Designing a nanobody against an XRE family transcriptional regulator

The target was an XRE family transcriptional regulator from Bacillaceae, possibly a single domain of the full protein. Members of this family typically bind DNA through a helix-turn-helix motif.

Target sequence: MANYIESKLYNVVIGIKIRKLRTERKWTQEELAFRAGMDVTYISDLENGKRNPTNITMKAVAEALEIEYNEIYPTPEEIKEYN

The binder was a nanobody (VHH), numbered here sequentially along its chain rather than by an antibody scheme.

Starting design: QVQLVESGGGLVQAGDSLTLSCAASGRISRIKALGWFRQHPGKEREFVASISVRYGKTYYADSVKGRFTISRDDVKNMVYLQMNSLKPEDTAVYYCAAIAVVEDEEDSYITLYWGQGTQVTVSS

Backbone model:
């Protein structure tokens, strides 16, 4: 499945997408953390690609952002853009 | 289910203080954090402050740091927002919010509950 994708690169792209979605809403990291039921430090680490999030974590973040669960996951083409 | 009822809003003058209260009832044992949001005329709701239930950790929007204080009374199931040195730009509808774990037959998930809002108007 992601044969050309390193897990660290994948997590970095996830973090960039979450930050983009959050900033488009003009939310602080504190606001996203509250809405997702998570610690602010975890959100910061996630956005900076320092965490390998579980599916449960991603579902909570997607619900907080009011988007479909799979919209957070990067496509292969998005991964290529950051290589 | 969680019900949130705000009180304490009103009309005050710049420089005044005001305390908002929020009473939480229902399935309150599942609440993980409580907070306050506000909505300025013609704008979307914005985060003001939050407090975690487990550790009591507080967070504030930059615009209110040093002026506003969030606190909880566990016995009364109340959350408060002490607002000092109020400015006209603090005029908004203030909403109490809670994040709770909700269980249905097959799953558990995080849900956000809102109060009805209380108006705060700060005149110059």
């Amino acid at each position: 499945m992601a044969n050309y994708i390193e897990s660290k690169l994948y997590n970095v792209v996830i973090g960039i997408k979450i930050r983009k979605l959050r900033t488009e809403r003009k939310w602080t990291q504190e606001e996203l953390a509250f809405r997702a039921g998570m610690d602010v430090t975890y959100i910061s680490d996630l956005e900076n690609g320092k965490r390998n999030p579980t599916n449960i974590t991603m579902k909570a973040v997607a619900e907080a952002l009011e988007i479909e669960y799979n919209e957070i996951y990067p496509t292969p083409e998005e991964i290529k853009e950051y290589n | 289910q969680v019900q949130l009822v705000e009180s304490g809003g009103g009309l005050v003058q710049a420089g005044d203080s005001l305390t908002l209260s929020c009473a939480a009832s229902g399935r309150i044992s599942r609440i993980k954090a409580l907070g306050w949001f506000r909505q300025h005329p013609g704008k979307e709701r914005e985060f003001v402050a939050s407090i975690s239930v487990r550790y009591g950790k507080t967070y504030y929007a930059d615009s209110v740091k040093g002026r506003f204080t969030i606190s909880r009374d566990d016995v009364k199931n109340m959350v408060y927002l002490q607002m000092n040195s109020l400015k006209p730009e603090d005029t908004a509808v203030y909403y109490c919010a809670a994040i709770a774990v909700v269980e249905d037959e097959e799953d558990s998930y995080i849900t956000l509950y809102w109060g009805q809002g209380t108006q705060v108007t700060v005149s110059s």

The site on the target comprised a helical stretch from E30 to A36, the loop G37, M38 and D39, and the helical V40 and T41, with T28, K59, A60 and E63 nearby. In the starting design, binder A33, F37, S50, A97, I99 and L112 surrounded target F34, while binder F47 lay against target E30 and E31. All structures and binding outcomes described here came from computational prediction, not from measurement. Each round mutated the working design, the best up to that point, and was judged against it.

Round 1. The mutations were R54->I in CDR2 and I99->V in CDR3. R54 had no lasting contact with the target, whereas I99 rested against target F34 and R35. The variant was a better predicted binder and became the working design. I54 still made no consistent contact, V99 met target F34 and G37, and binder I110 settled against target A36. The smaller valine may have let CDR3 sit closer, although neither mutation was tested alone.

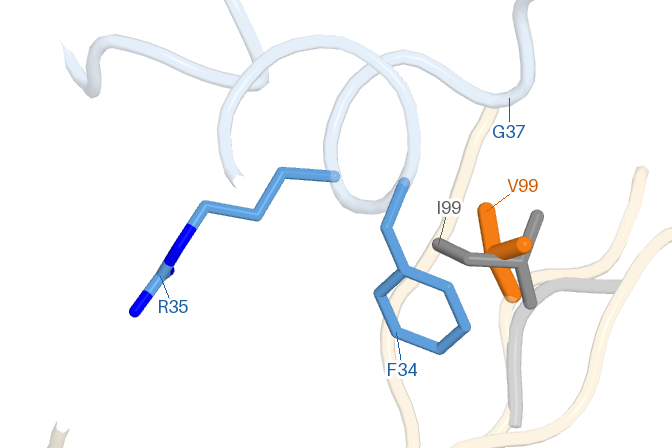
I99->V beside target F34, R35 and G37, with the old side chain in gray, the new one in orange and target residues in blue. Only one of the repeated predictions is pictured each time, with dashes for its possible hydrogen bonds; the text goes by what most predictions agree on, which may be fewer bonds.

Round 2. K32->Y in CDR1 was paired with D107->N in CDR3. K32 had donated a hydrogen bond to the backbone of target G37, and D107 had formed a salt bridge with target K59. The pair was expected to reduce affinity sharply and was discarded. No reliable binding arrangement emerged. Each mutation removed a charge that had served a polar contact, so either could have been responsible.

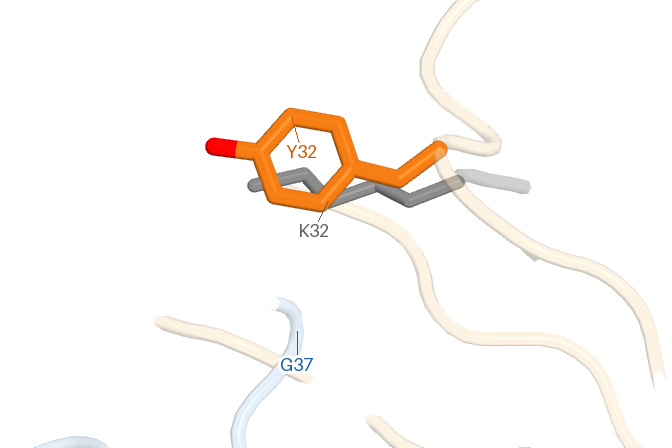
K32->Y near target G37.

Round 3. This round combined L34->I in CDR1 with Y59->R in CDR2. L34 only grazed target F34, while Y59 lay against target E30 and V40 and hydrogen-bonded to target D39. The result was inferior by the score, and the working design stood. The variant could not be placed with confidence. Arginine might seem suited to acidic neighbors, but it probably could not replace the flat ring of tyrosine; the isoleucine may also have contributed.

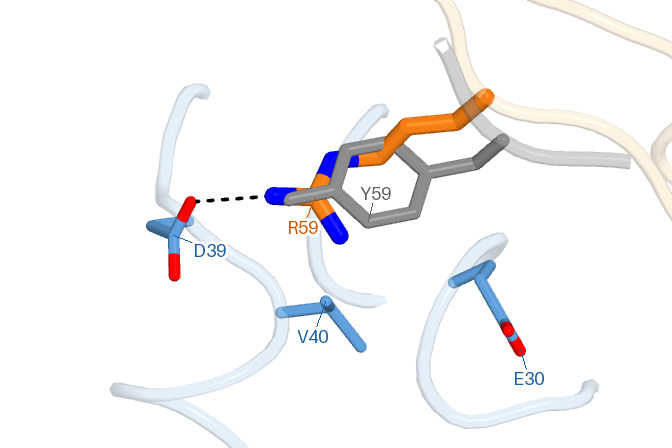
Y59->R among target E30, D39 and V40.

Round 4. The single mutation Y59->F removed the hydroxyl from the ring that sat against target E30 and V40 and bonded to target D39. It gave a poorer predicted binder and was not kept. The pose became uncertain. Because phenylalanine preserves the ring, the comparison suggested that the hydrogen bond to target D39 mattered in its own right.

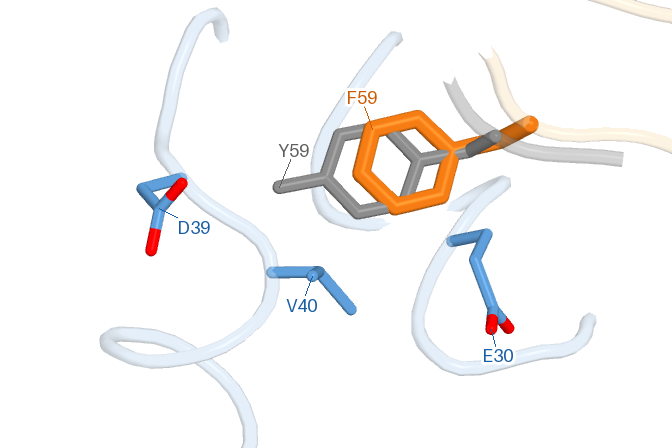
Y59->F with target E30, D39 and V40.

Round 5. CDR3 received D107->L, Y109->H and I110->E. D107 had paired with target K59, Y109 had leaned on the same lysine, and I110 had contacted target A36 while its backbone hydrogen-bonded to target E63. The variant was far inferior by the score and was dropped. It had no dependable pose. Losing the salt bridge and bringing a negative charge near target E63 were both plausible causes, but their effects could not be separated from that of the histidine.

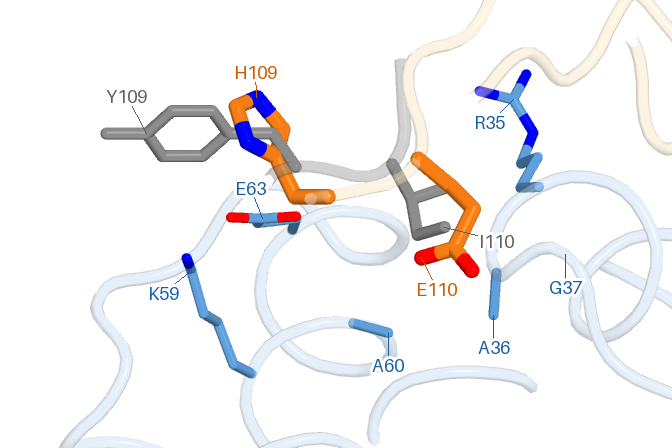
I110->E and Y109->H, overlaid on the earlier design's pose, near target A36, K59 and E63.

Round 6. Two binder tyrosines were replaced, by Y59->W and Y109->N. The first had engaged target E30, D39 and V40, and the second target K59. Together the mutations were expected to reduce affinity greatly, so neither was retained. The prediction settled on no clear complex. Tryptophan is bulkier and lacks the hydroxyl, consistent with a preference for tyrosine at binder position 59, while asparagine probably offered the target lysine less surface to lie against.

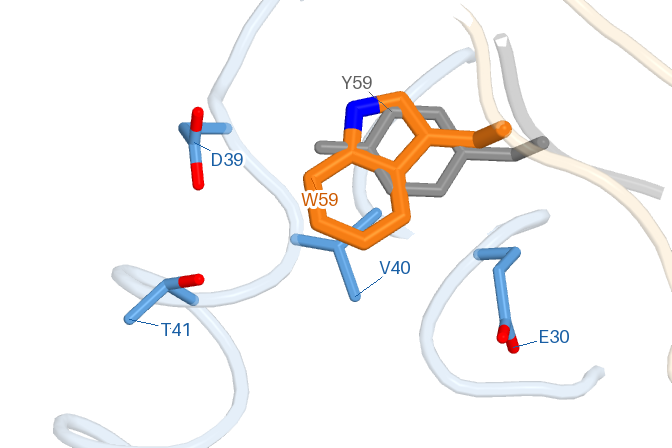
Y59->W with target E30, D39, V40 and T41.

Round 7. The mutations were S50->Y and S52->Y in CDR2 and I110->H in CDR3. S50 had touched target F34, S52 had no persistent partner, and I110 had contacted target A36 and, through its backbone, target E63. This variant was superior by the score and became the working design. Y50 reached target E30, A33, F34 and V40 and hydrogen-bonded to the backbone of target M38, while Y52 covered target G37, M38 and D39. H110 lay against target A60 and kept the backbone bond. Binder K32 exchanged its hydrogen bond to target G37 for packing, and V99 added contact with target R35. The rings probably filled space that the serines had left empty, though the gain belonged to all three mutations together.

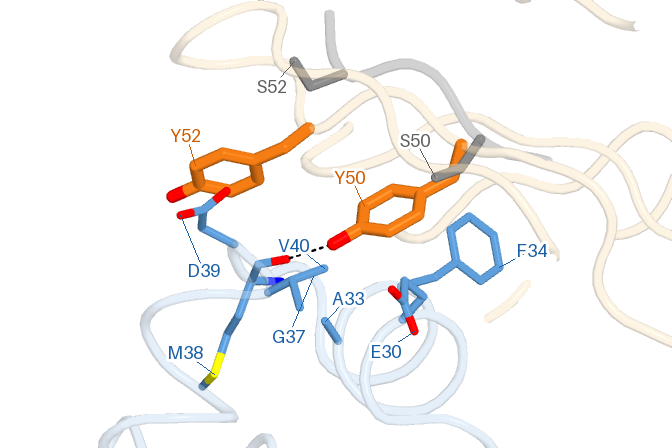
S50->Y and S52->Y beside target E30, A33, F34, the G37 to D39 loop and V40.

Round 8. Y50->M and Y52->I were combined with Y109->F. Y50 had spanned target E30, A33, F34, M38 and V40, Y52 had covered the target loop, and Y109 now only brushed target K59 and E63. The outcome was a much poorer predicted binder, which was set aside. Its position on the target was unresolved. Methionine and isoleucine are hydrophobic but offer neither a ring nor a hydroxyl, suggesting that nonpolar bulk alone was insufficient here.

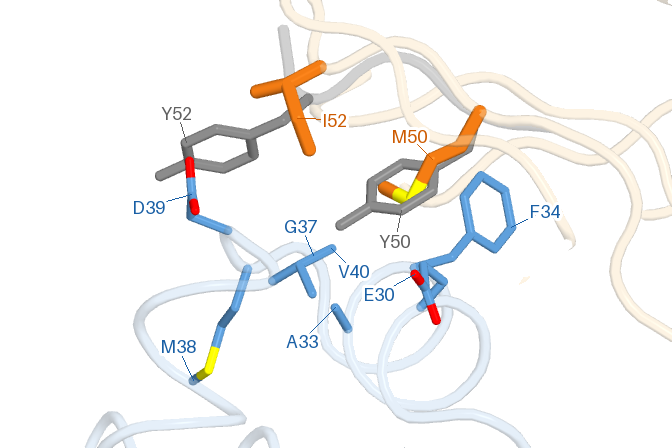
Y50->M and Y52->I near target E30, F34, M38, D39 and V40.

Round 9. Next came L34->Y, Y52->Q and Y109->F. L34 and Y109 had made only glancing contacts, the former with target F34 and the latter with target K59 and E63, while Y52 lay over target G37, M38 and D39. The set was expected to reduce affinity and was not adopted. Y34 and F109 remained marginal, and Q52 merely skimmed target M38 and D39. Binder K32 reverted from packing to hydrogen bonding at target G37, and L112 took over from V99 at target R35. Thinner coverage of the loop was the likeliest explanation, although it was not isolated.

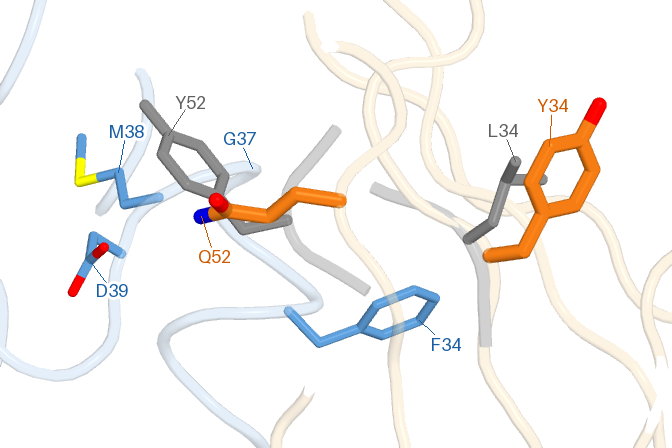
Y52->Q and L34->Y with target F34, G37, M38 and D39.

Round 10. Y52->N accompanied Y109->D, replacing the ring over the target loop and the ring that lightly touched target K59 and E63. By the score, the variant was far inferior, and the working design was unchanged. No trustworthy pose was found. Asparagine was probably too small to cover the loop, and aspartate, though complementary to target K59, may have been repelled by target E63.

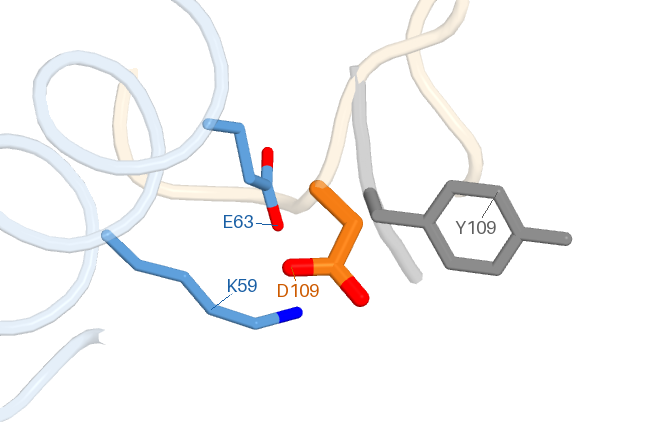
Y109->D, overlaid on the earlier design's pose, near target K59 and E63.

Round 11. The mutations Y50->N and Y52->H altered the neighboring tyrosines that together contacted target E30, A33, F34 and the stretch from G37 to V40. A large reduction in affinity was expected, and both were rejected. The binding mode was left undefined. These side chains can form hydrogen bonds, but both are shorter than tyrosine, so polarity without the same reach and surface appeared inadequate.

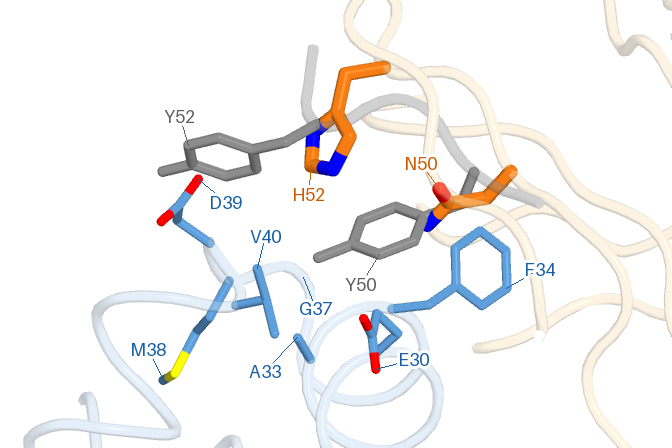
Y50->N and Y52->H near target E30, F34, G37, M38 and D39.

Round 12. H110->W was tested alone. The histidine had rested on target A60, with its backbone bonded to target E63. Tryptophan made a far poorer predicted binder, so histidine stayed. The variant lacked a convincing pose. Since isoleucine and histidine had both been accommodated, the larger indole may have crowded the target surface and displaced the backbone bond.

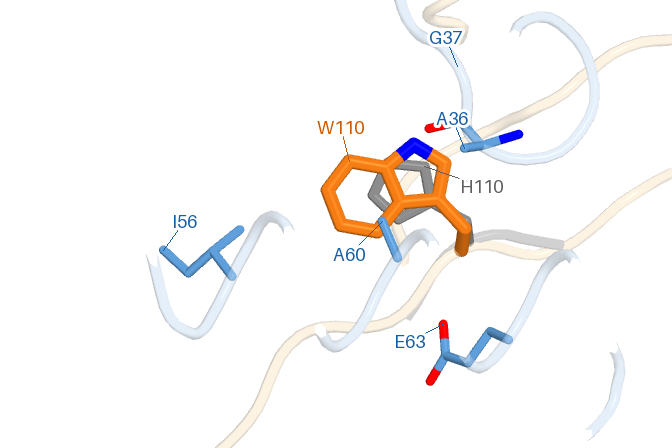
H110->W with target A36, G37, I56, A60 and E63.

Round 13. A98->V enlarged a CDR3 residue that had only faint contact with target F34. The score was about level, and the mutation was not carried forward. V98 remained just as peripheral, while binder L112 gained contact with target R35 and Y50 lost contact with target V40. The added methyl groups apparently found little to do at the interface.

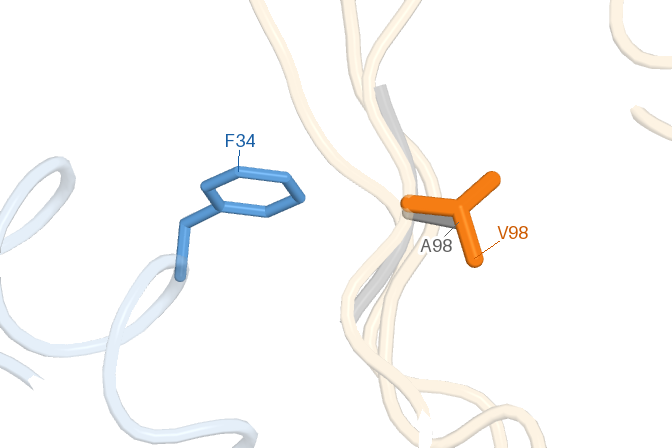
A98->V near target F34.

Round 14. L34->I was joined by Y50->E. L34 sat at the fringe of target F34, whereas Y50 contacted target E30, A33, F34 and V40 and the backbone of target M38. The combination was markedly inferior by the score and was abandoned. It could not be positioned reliably. Glutamate removed the ring and introduced a negative charge near target E30 and D39, a probable mismatch, although a cost from the isoleucine could not be excluded.

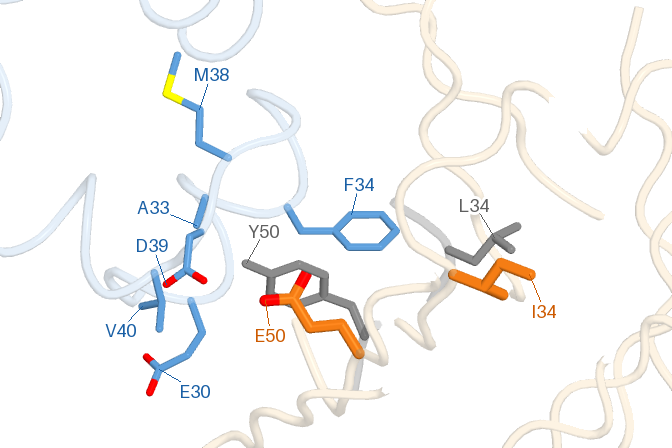
Y50->E and L34->I near target E30, F34, M38 and D39.

Round 15. In CDR1, A33->T replaced a small binder residue that lay against target F34. The mutation was expected to enhance affinity and entered the working design. T33 kept that contact, added another with target G37 and hydrogen-bonded to the backbone of target F34. Binder Y50 lost its packing against target V40, and Y52 its contact with target G37. Threonine probably suited this spot because it stayed compact while offering a hydroxyl to the backbone near the end of the target helix.

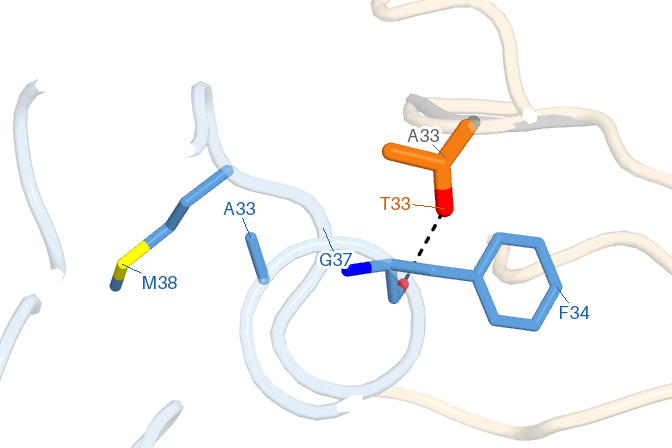
A33->T with target A33, F34, G37 and M38.

Round 16. V99->L lengthened the CDR3 side chain that contacted target F34 and R35. The variant was a poorer predicted binder, and valine was retained. L99 touched target R35 and A36 but no longer F34. Valine and isoleucine, both branched at the beta carbon, had each reached that ring, so leucine's more distant branching probably directed its bulk elsewhere.

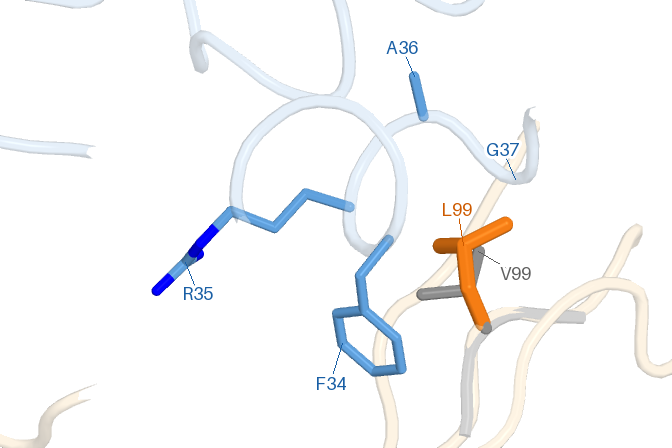
V99->L with target F34, R35, A36 and G37.

The best design overall was that of round 15, carrying A33->T, S50->Y, S52->Y, R54->I, I99->V and I110->H. It had a confidently modelled interface and was a far better predicted binder than the starting design.

Final design: QVQLVESGGGLVQAGDSLTLSCAASGRISRIKTLGWFRQHPGKEREFVAYIYVIYGKTYYADSVKGRFTISRDDVKNMVYLQMNSLKPEDTAVYYCAAVAVVEDEEDSYHTLYWGQGTQVTVSS

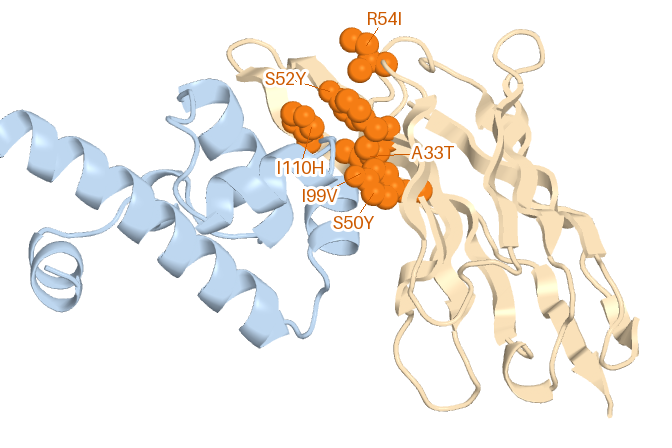
The whole final complex, with the target in pale blue, the binder in pale orange and side chains that differ from the start as orange spheres.

The predictions favored a binder that enclosed target F34 with compact side chains, T33, A97 and V99, alongside F37, Y50 and L112. Threonine at binder position 33 supplied a hydrogen bond to the target backbone, and a beta-branched residue at 99 kept contact with the ring. Framework F37 and F47 lay over target E31, with F47 also reaching E30. Around target M38, D39 and V40, the predictions favored tyrosines at binder positions 50, 52 and 59, combining broad rings with hydrogen bonds from Y50 and Y59, while binder K57 paired with target D39. On the neighboring target helix, the favored arrangement was an acidic binder residue at 107 facing K59 and a moderately sized histidine at 110 against A60 and E63.

The clearest things to avoid, each tested alone, were removing the hydroxyl of binder Y59, placing tryptophan at 110 and placing leucine at 99. Combined mutations also argued, less directly, against replacing binder Y50 or Y52 with smaller or aliphatic residues, neutralizing D107, or putting negative charge near target E30, D39 and E63.